# Tuning a minibinder against the ribonuclease P protein

The target is the protein component of ribonuclease P from Betaproteobacteria, part of the enzyme that trims precursor tRNAs.

Target sequence: MINSKNFSNSYAKEKRIIKKKDFSAILRLRPIHKTSHFYLYIRSNKFGKNRFGIIVSKRFAPRSVTRSTIKRIARELFRHSYFFPYIDCVVRLYKPINIKSDPAITTMLKHLLRSELRELLKINDLINKITVNFNYITKN

Starting minibinder, 75 residues long: DDDDDDEDAAVEEMLAELASNGISPEVVEKFREIAKENAEFFFVLIMRFLQKLAKQGQGEELFFKVYEIYQKYLQ

A model of the two together, with the target as the first chain:
């Protein structure tokens, strides 16, 4: 069939966070990582699959093409990742990416968004960095 | 004995398992501080840490003990 990538079983298990209650719960946590324009929130979950949510307000991205581009890139990057244990993950745009008078999207903005979101969503690398010093301590 | 205590109990049970199985007090205290700030991230972090050790042939029993505590908490 057309256009089908050979996705692993882990991709097929991904689900979007839908309920307002679930968003509210994760947003009360301290973000575990940030970049110039985005926060990353993570919690464990009991749903047997990874779930992804993204918050991109009109205040910080007034043009709808800008917002949909951010969402598409973030979902693409999250979908290609494997996580143990299963997580809920939320990406939040926390400051302006452009203004109303800007073009909704440019090649430079797409590149910036992809680069920034790729860095934000290196969750496994972040976890490994946090625990690398733990390995030194347990050596004894 | 309320719902907030279930999370705290799981965290302390996991930390006690670390301390009893050769993990240094310094690492145990770092995990405790992380759990105080964000218990949900702590659960992800401790399971990843122990999985990494188990894959290196270290602490396989500890991984399964802590994973059992984690799964009980999730129920």
């Amino acid at each position: 069939m057309i256009n089908s990538k050979n996705f692993s079983n882990s991709y097929a298990k991904e689900k979007r966070i839908i309920k307002k209650k679930d968003f509210s719960a994760i947003l009360r946590l301290r973000p575990i990582h940030k970049t110039s324009h985005f926060y990353l929130y993570i919690r464990s979950n009991k749903f047997g699959k990874n779930r992804f949510g993204i918050i991109v307000s009109k205040r910080f991205a007034p043009r709808s093409v800008t917002r949909s581009t951010i969402k598409r890139i973030a979902r693409e990057l999250f979908r290609h990742s494997y996580f143990f244990p299963y997580i809920d993950c939320v990406v939040r745009l926390y400051k302006p990416i452009n203004i109303k008078s800007d073009p909704a999207i440019t090649t430079m903005l797409k590149h910036l968004l992809r680069s920034e979101l790729r860095e934000l969503l290196k969750i496994n690398d972040l976890i490994n960095k946090i625990t690398v010093n733990f390995n030194y301590i347990t050596k004894n | 004995d309320d719902d907030d205590d279930d999370e705290d109990a799981a965290v302390e049970e996991m930390l006690a398992e670390l301390a009893s199985n050769g993990i240094s007090p310094e690492v145990v205290e770092k995990f405790r501080e992380i759990a105080k700030e964000n218990a949900e991230f702590f659960f992800v972090l401790i399971m990843r840490f122990l999985q990494k050790l188990a894959k290196q042939g270290q602490g396989e029993e500890l991984f399964f003990k802590v994973y059992e505590i984690y799964q009980k908490y999730l129920q």

The site on the target combines a hydrophobic stretch (I127, I130 and F134), a loop carrying F84 and P85, and a more polar segment from R43 to K46. The binder lays helix 3 across the middle, with helices 2 and 4 covering the edges.

All structures and effects here are computed rather than measured, and come from comparing predicted interfaces. Each mutant is built on and judged against the current lead, initially the starting design.

## The middle of the interface

Is the V44N, Y67W mutant a predicted upgrade or downgrade for binding? A large downgrade. In the current lead, V44 nestles against target S44, P85 and I87, while Y67 meets target F84. The mutant cannot be placed reliably. Burying a polar amide may be costly, or tryptophan may crowd its neighbours.

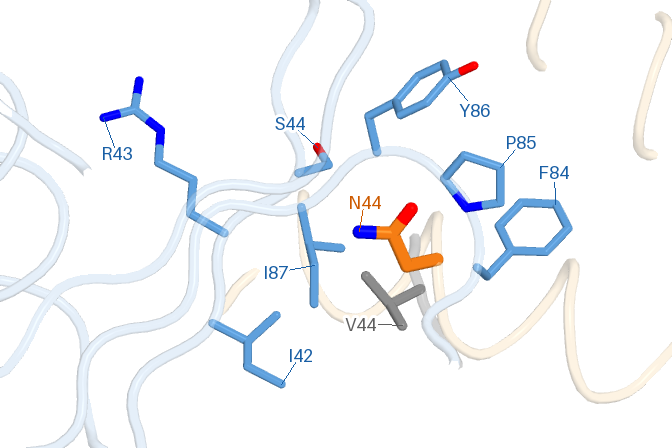
V44N beside target S44, P85 and I87, with the old side chain gray, the new one orange and target residues blue. The close-ups each come from a single predicted structure, whose polar contacts are dashed; a bond that most other predictions lack is treated as absent in the text.

Does pairing F49Y with Q51R gain or lose predicted affinity? It loses a great deal. Binder F49 and Q51 rest on target F134 and F84, respectively. With both replaced, no dependable binding arrangement emerges, so the contacts cannot say which edit is responsible.

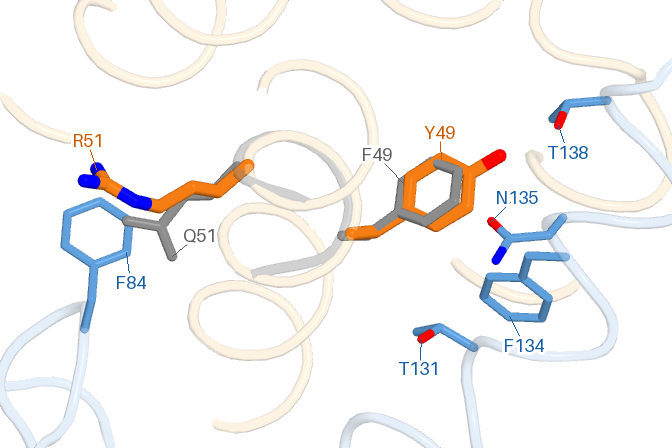
Q51R and F49Y, laid onto the earlier design's pose, near target F84, T131 and F134.

Is F41I modelled as affinity-enhancing, affinity-reducing or neutral? Affinity-reducing. The binder's phenylalanine lies among target I32, I127 and I130. Isoleucine is also hydrophobic, but may be too short to span them, although the mutant's placement is uncertain.

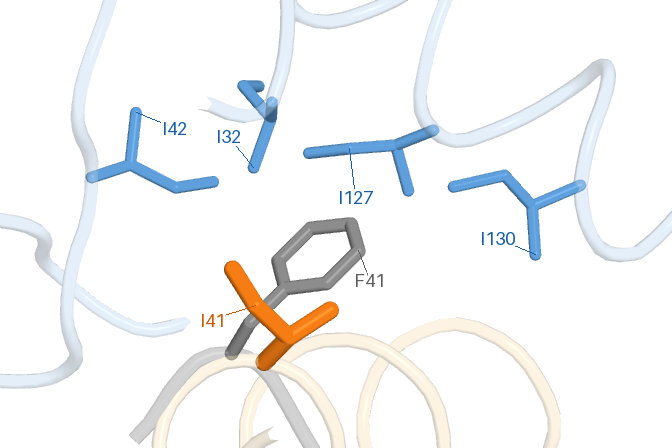
F41I among target I32, I42, I127 and I130.

Does L45F hurt predicted binding? Yes, badly. Binder L45 fits against target I127 and I130, and the mutant finds no convincing fit. A rigid ring may be too bulky for this space.

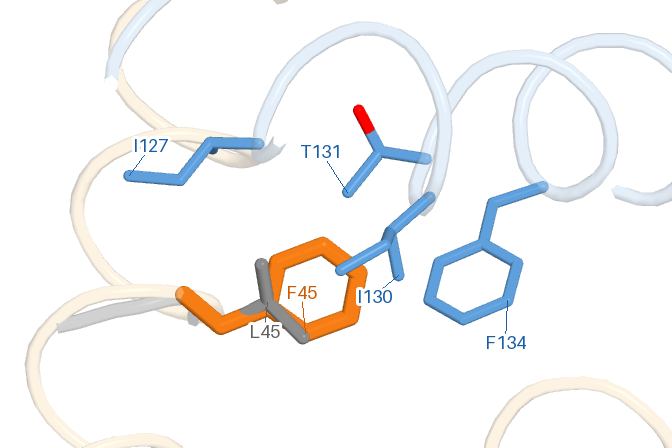
L45F, overlaid on the earlier pose, beside target I127 and I130.

Should we expect an upgrade or a downgrade from I34G with L45Y? A steep downgrade, again without a trustworthy complex. Tyrosine puts another ring where leucine meets target I127 and I130. Binder I34 only grazes target I130, but glycine could loosen helix 2, so either edit may contribute.

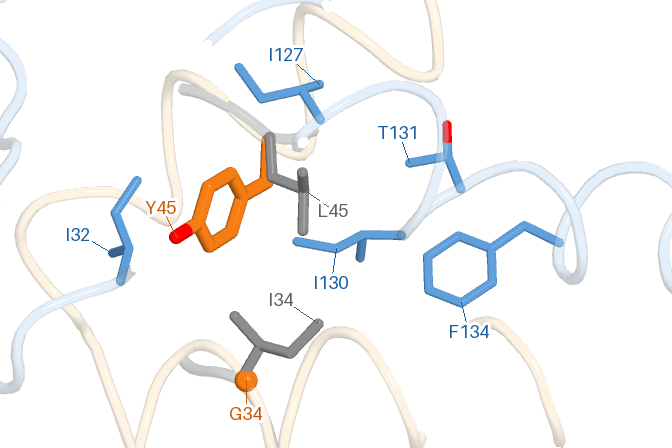
L45Y and I34G, overlaid on the earlier pose, with target I32, I127 and I130.

## Along helix 3, between target F84 and F134

Is K52L expected to gain or lose affinity? It loses affinity. Binder K52 only brushes target N135, and the mutant's position is unclear, so the contacts do not explain the loss.

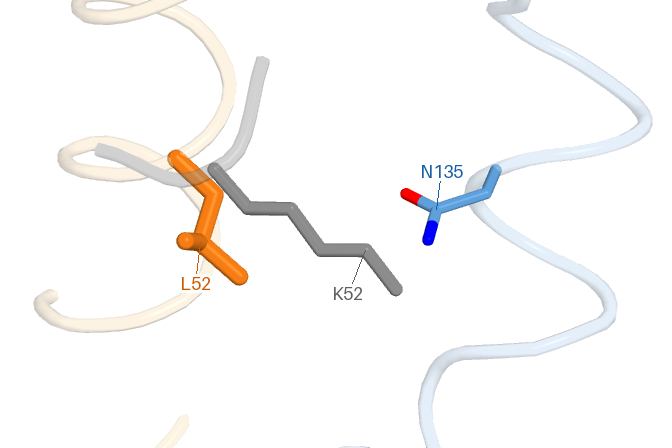
K52L next to target N135.

Does Q51H enhance predicted affinity, reduce it or leave it alone? It enhances it, and this mutant becomes the current lead. Both side chains lie against target F84. Histidine's compact, flat ring may suit that aromatic surface better than a flexible glutamine does.

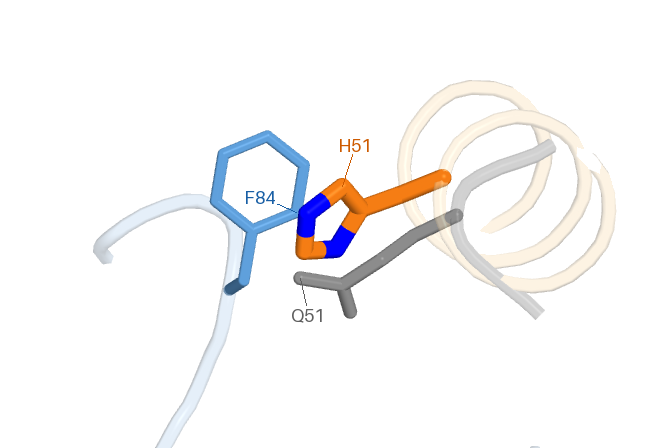
Q51H beside target F84.

Does F49Y, added by itself, hurt modelled binding? No, it helps, and the edit is kept. Tyrosine retains phenylalanine's contacts with target T131 and F134, and its hydroxyl may suit a partly exposed spot. This casts suspicion on Q51R in the earlier pair, though the background now includes H51.

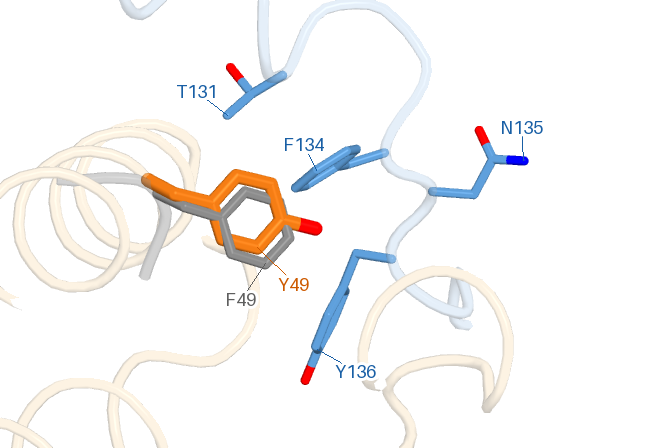
F49Y with target T131, F134, N135 and Y136.

For predicted binding, is R48N with Y70H a step up or down? A step up, and both edits carry forward. Binder N48 keeps arginine's hydrogen bond to the target F84 backbone and its contact with I127, but gives up packing against F84 and a hydrogen bond to target N124. Where Y70 simply touches target S44 and P85, H70 hydrogen-bonds to S44 and still meets P85.

Meanwhile, binder E40 loses its hydrogen bonds to target S44, and binder L45 parts from target T131. Histidine may be taking over as the serine's partner, but neither edit can claim the gain alone.

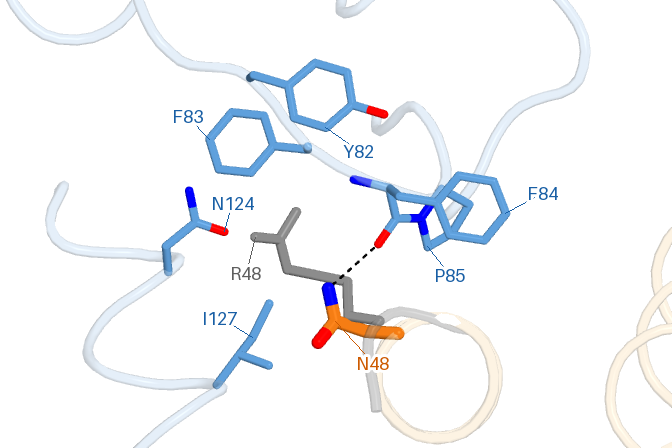
R48N near target F84, N124 and I127.

## Helix 4 and the rim

Does L74E gain or lose computed affinity? It loses heavily. Binder L74 rests against target N45 and K46, whereas glutamate keeps only K46. Binder M47 also leaves target F84, and new contacts with target I2 and F7 do not compensate. An acid beside a lysine looks attractive, but leucine's packing seems to matter more.

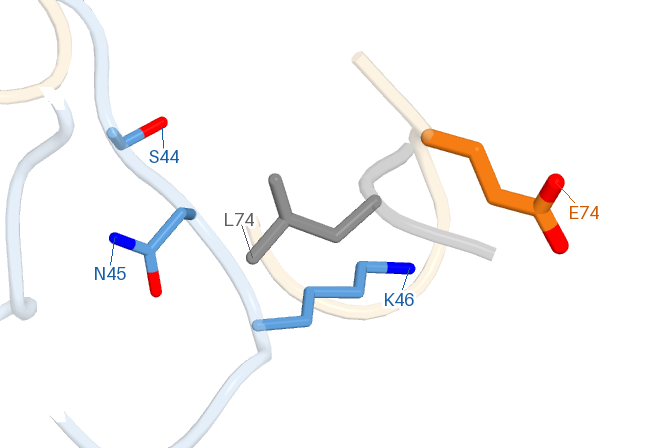
L74E alongside target S44, N45 and K46.

How does E40A with G59A classify: enhancing, reducing or neutral? It is predicted to enhance affinity, and becomes the current lead. Binder A40 keeps glutamate's contacts with target L29 and R43, while A59 reaches target Y136, where glycine has no lasting contact. Binder F63, F64 and Y67 also pick up target F7. Having already lost its hydrogen bonds, the glutamate may be dispensable, but the two effects cannot be separated.

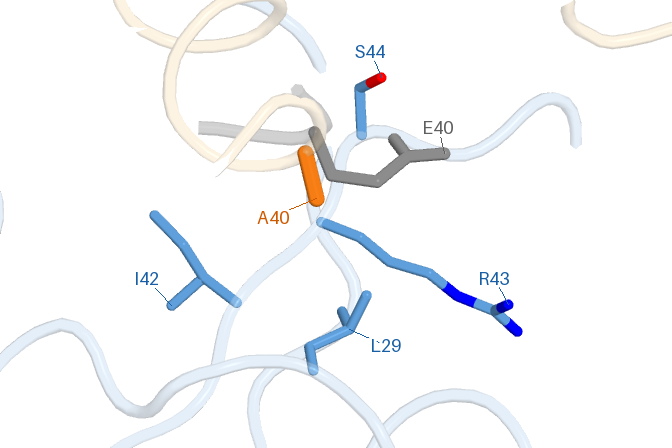
E40A near target L29, R43 and S44.

Do E13K and E60T together hurt predicted binding? No, they help, and both stay. Neither position touches the target consistently, before or after. Binder Y67 even loses target F7, and binder H70 loses target P85, so contacts do not account for the gain. Removing two acids may act through overall charge or the binder's own fold.

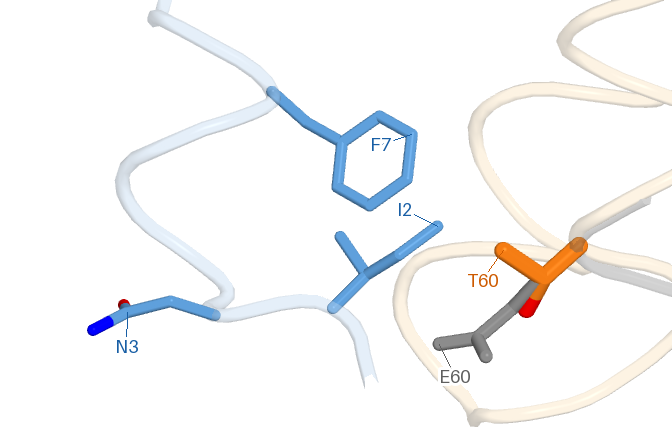
E60T with target I2, N3 and F7.

Is A54I with L74F an upgrade or a downgrade in the modelled complex? A major downgrade. Binder position 54 has no stable target contact in either form. F74 keeps leucine's contacts with target N45 and K46 and adds S44, while binder K52 gains a hydrogen bond to target T131. These additions leave the loss unexplained, though either larger side chain could strain the fit.

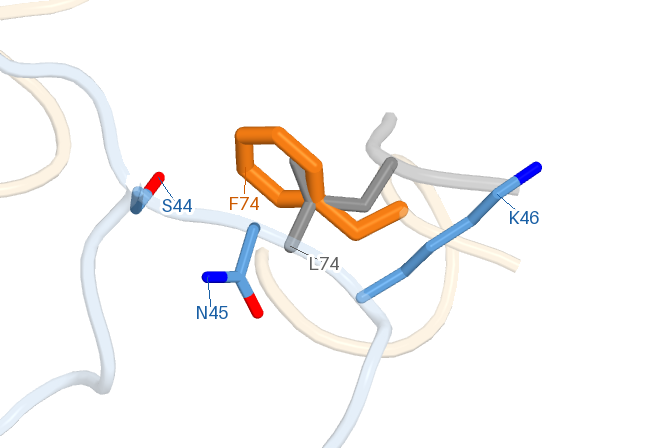
L74F against target S44, N45 and K46.

Does S24N gain or lose affinity? Neither: predicted affinity is about the same, and the current lead keeps serine. This binder loop residue skims target N135, Y136 and T138 as serine, and N135 and I137 as asparagine. Such glancing contacts probably contribute little.

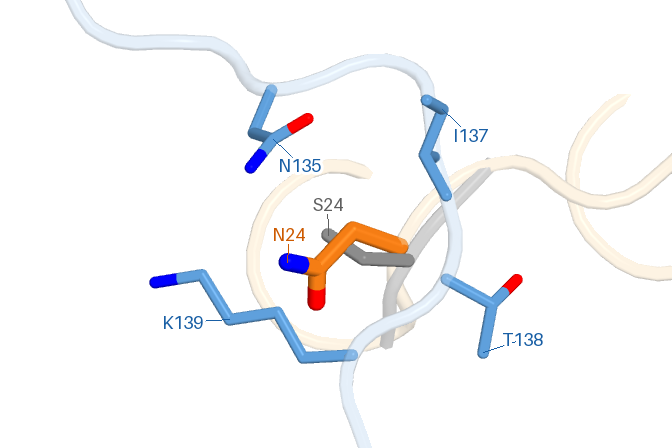
S24N near target N135, I137 and T138.

## The aromatic patches and their surroundings

Is M47Y with F63Y predicted to be enhancing, reducing or neutral for affinity? Strongly reducing. Binder M47 touches both target F84 and P85, but Y47 holds only P85. Binder position 63 stays on F84, while L74 slips off target N45. Flexible methionine may follow this loop better, though the added hydroxyl at 63 could also be costly.

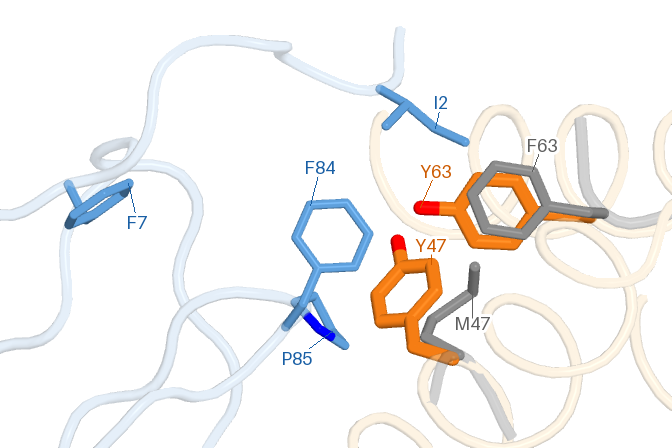
M47Y and F63Y around target F84 and P85.

Does Y49I with F64M harm computed binding? Yes, severely. Binder I49 keeps target F134 and adds I130, while position 64 has no consistent target partner either way. The binder shifts: its I23 and L53 meet target F134 and its N48 packs against F84, but its K30 loses F134 and its F41 loses target I42 and I130. The ring at 49 may help set the orientation, although that edit is not isolated.

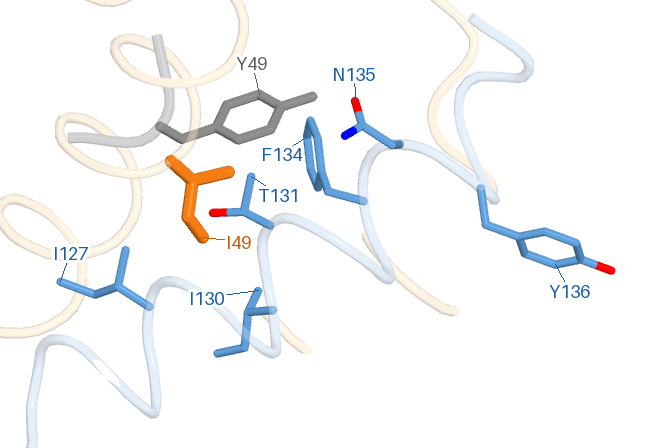
Y49I near target I130, T131 and F134.

Do N21I and H51Y make a predicted upgrade or downgrade? A large downgrade. Binder position 21 goes from grazing target Y136 to packing against it, and Y51 keeps histidine's contact with target F84 while adding F7. The contacts offer no clear cause, and show that touching more of the target need not help.

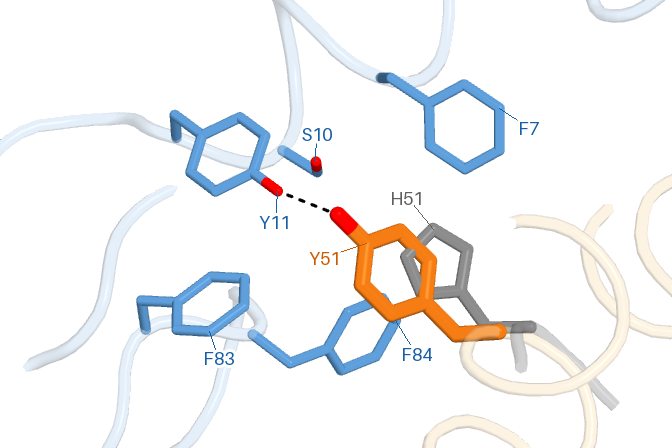
H51Y with target F7 and F84.

Is affinity expected to rise or fall with N48W and F63K? It falls sharply. Binder W48 spreads over target Y82, F84, N124 and I127 and hydrogen-bonds to N128, but lacks asparagine's bond to the F84 backbone. Binder K63 still meets F84, with a charged chain replacing a ring. Either change could outweigh the gains elsewhere, which include a backbone hydrogen bond between binder G22 and target I137.

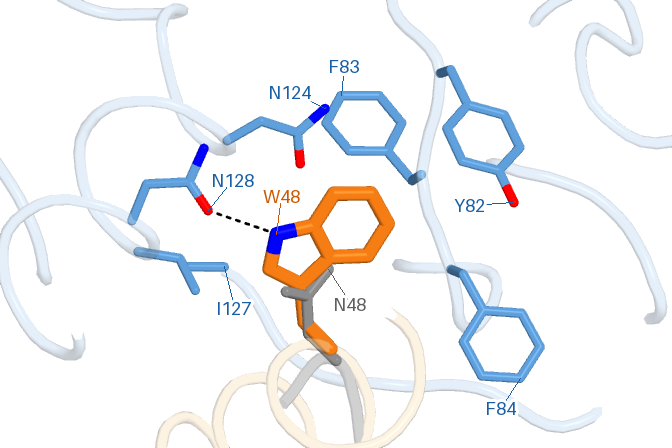
N48W among target Y82, F84, N124, I127 and N128.

Does F64W with L74E enhance, reduce or preserve modelled affinity? It reduces it greatly. Neither ring at binder position 64 holds a target contact. E74 keeps target K46 and gains a hydrogen bond to S44, but again loses N45. Since L74E also fares badly alone, it is the likelier cause.

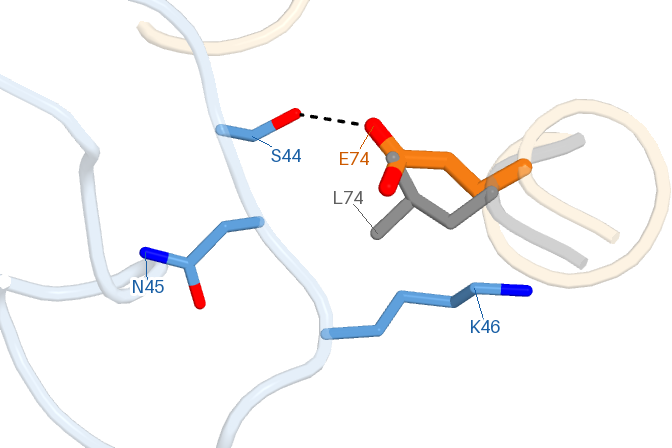
L74E next to target S44, N45 and K46.

## The whole interface

The best design overall carries E13K, E40A, R48N, F49Y, Q51H, G59A, E60T and Y70H. It is predicted to bind far better than the starting design, and its interface is modelled with confidence.

Final sequence: DDDDDDEDAAVEKMLAELASNGISPEVVEKFREIAKENAAFFFVLIMNYLHKLAKQGQATELFFKVYEIHQKYLQ

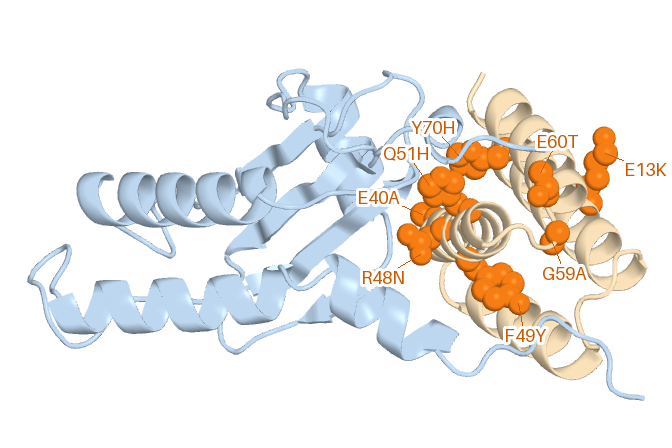
The whole final complex, with the target pale blue, the binder pale orange and side chains that differ from the start as orange spheres.

The predictions favor a closely fitted hydrophobic centre on binder helix 3: phenylalanine at 41 against target I32, I42 and I130, valine at 44 near target I87, and leucine at 45 against target I127 and I130. On one side, binder M47, H51, F63 and Y67 surround target F84. On the other, binder Y49 and helix 2 cover target F134, while binder A59 and its neighbours meet target Y136. Histidine at 51 and tyrosine at 49 have the clearest support as improvements, since each helps as a single edit.

The favored polar residues have specific partners. Binder N38 and N48 hydrogen-bond to the backbones of target R30 and F84, binder H70 to target S44, and binder K52 to target N128. At binder position 74, leucine is preferred against target N45 and K46, despite their polarity.

The predictions argue against rings at binder position 45, isoleucine at 41, leucine at 52 and glutamate at 74. With less certainty, because the edits come in pairs, they also discourage asparagine at 44, arginine at 51, removing the rings at 49 or 63, and bulkier aromatics at 47, 48, 51 or 74.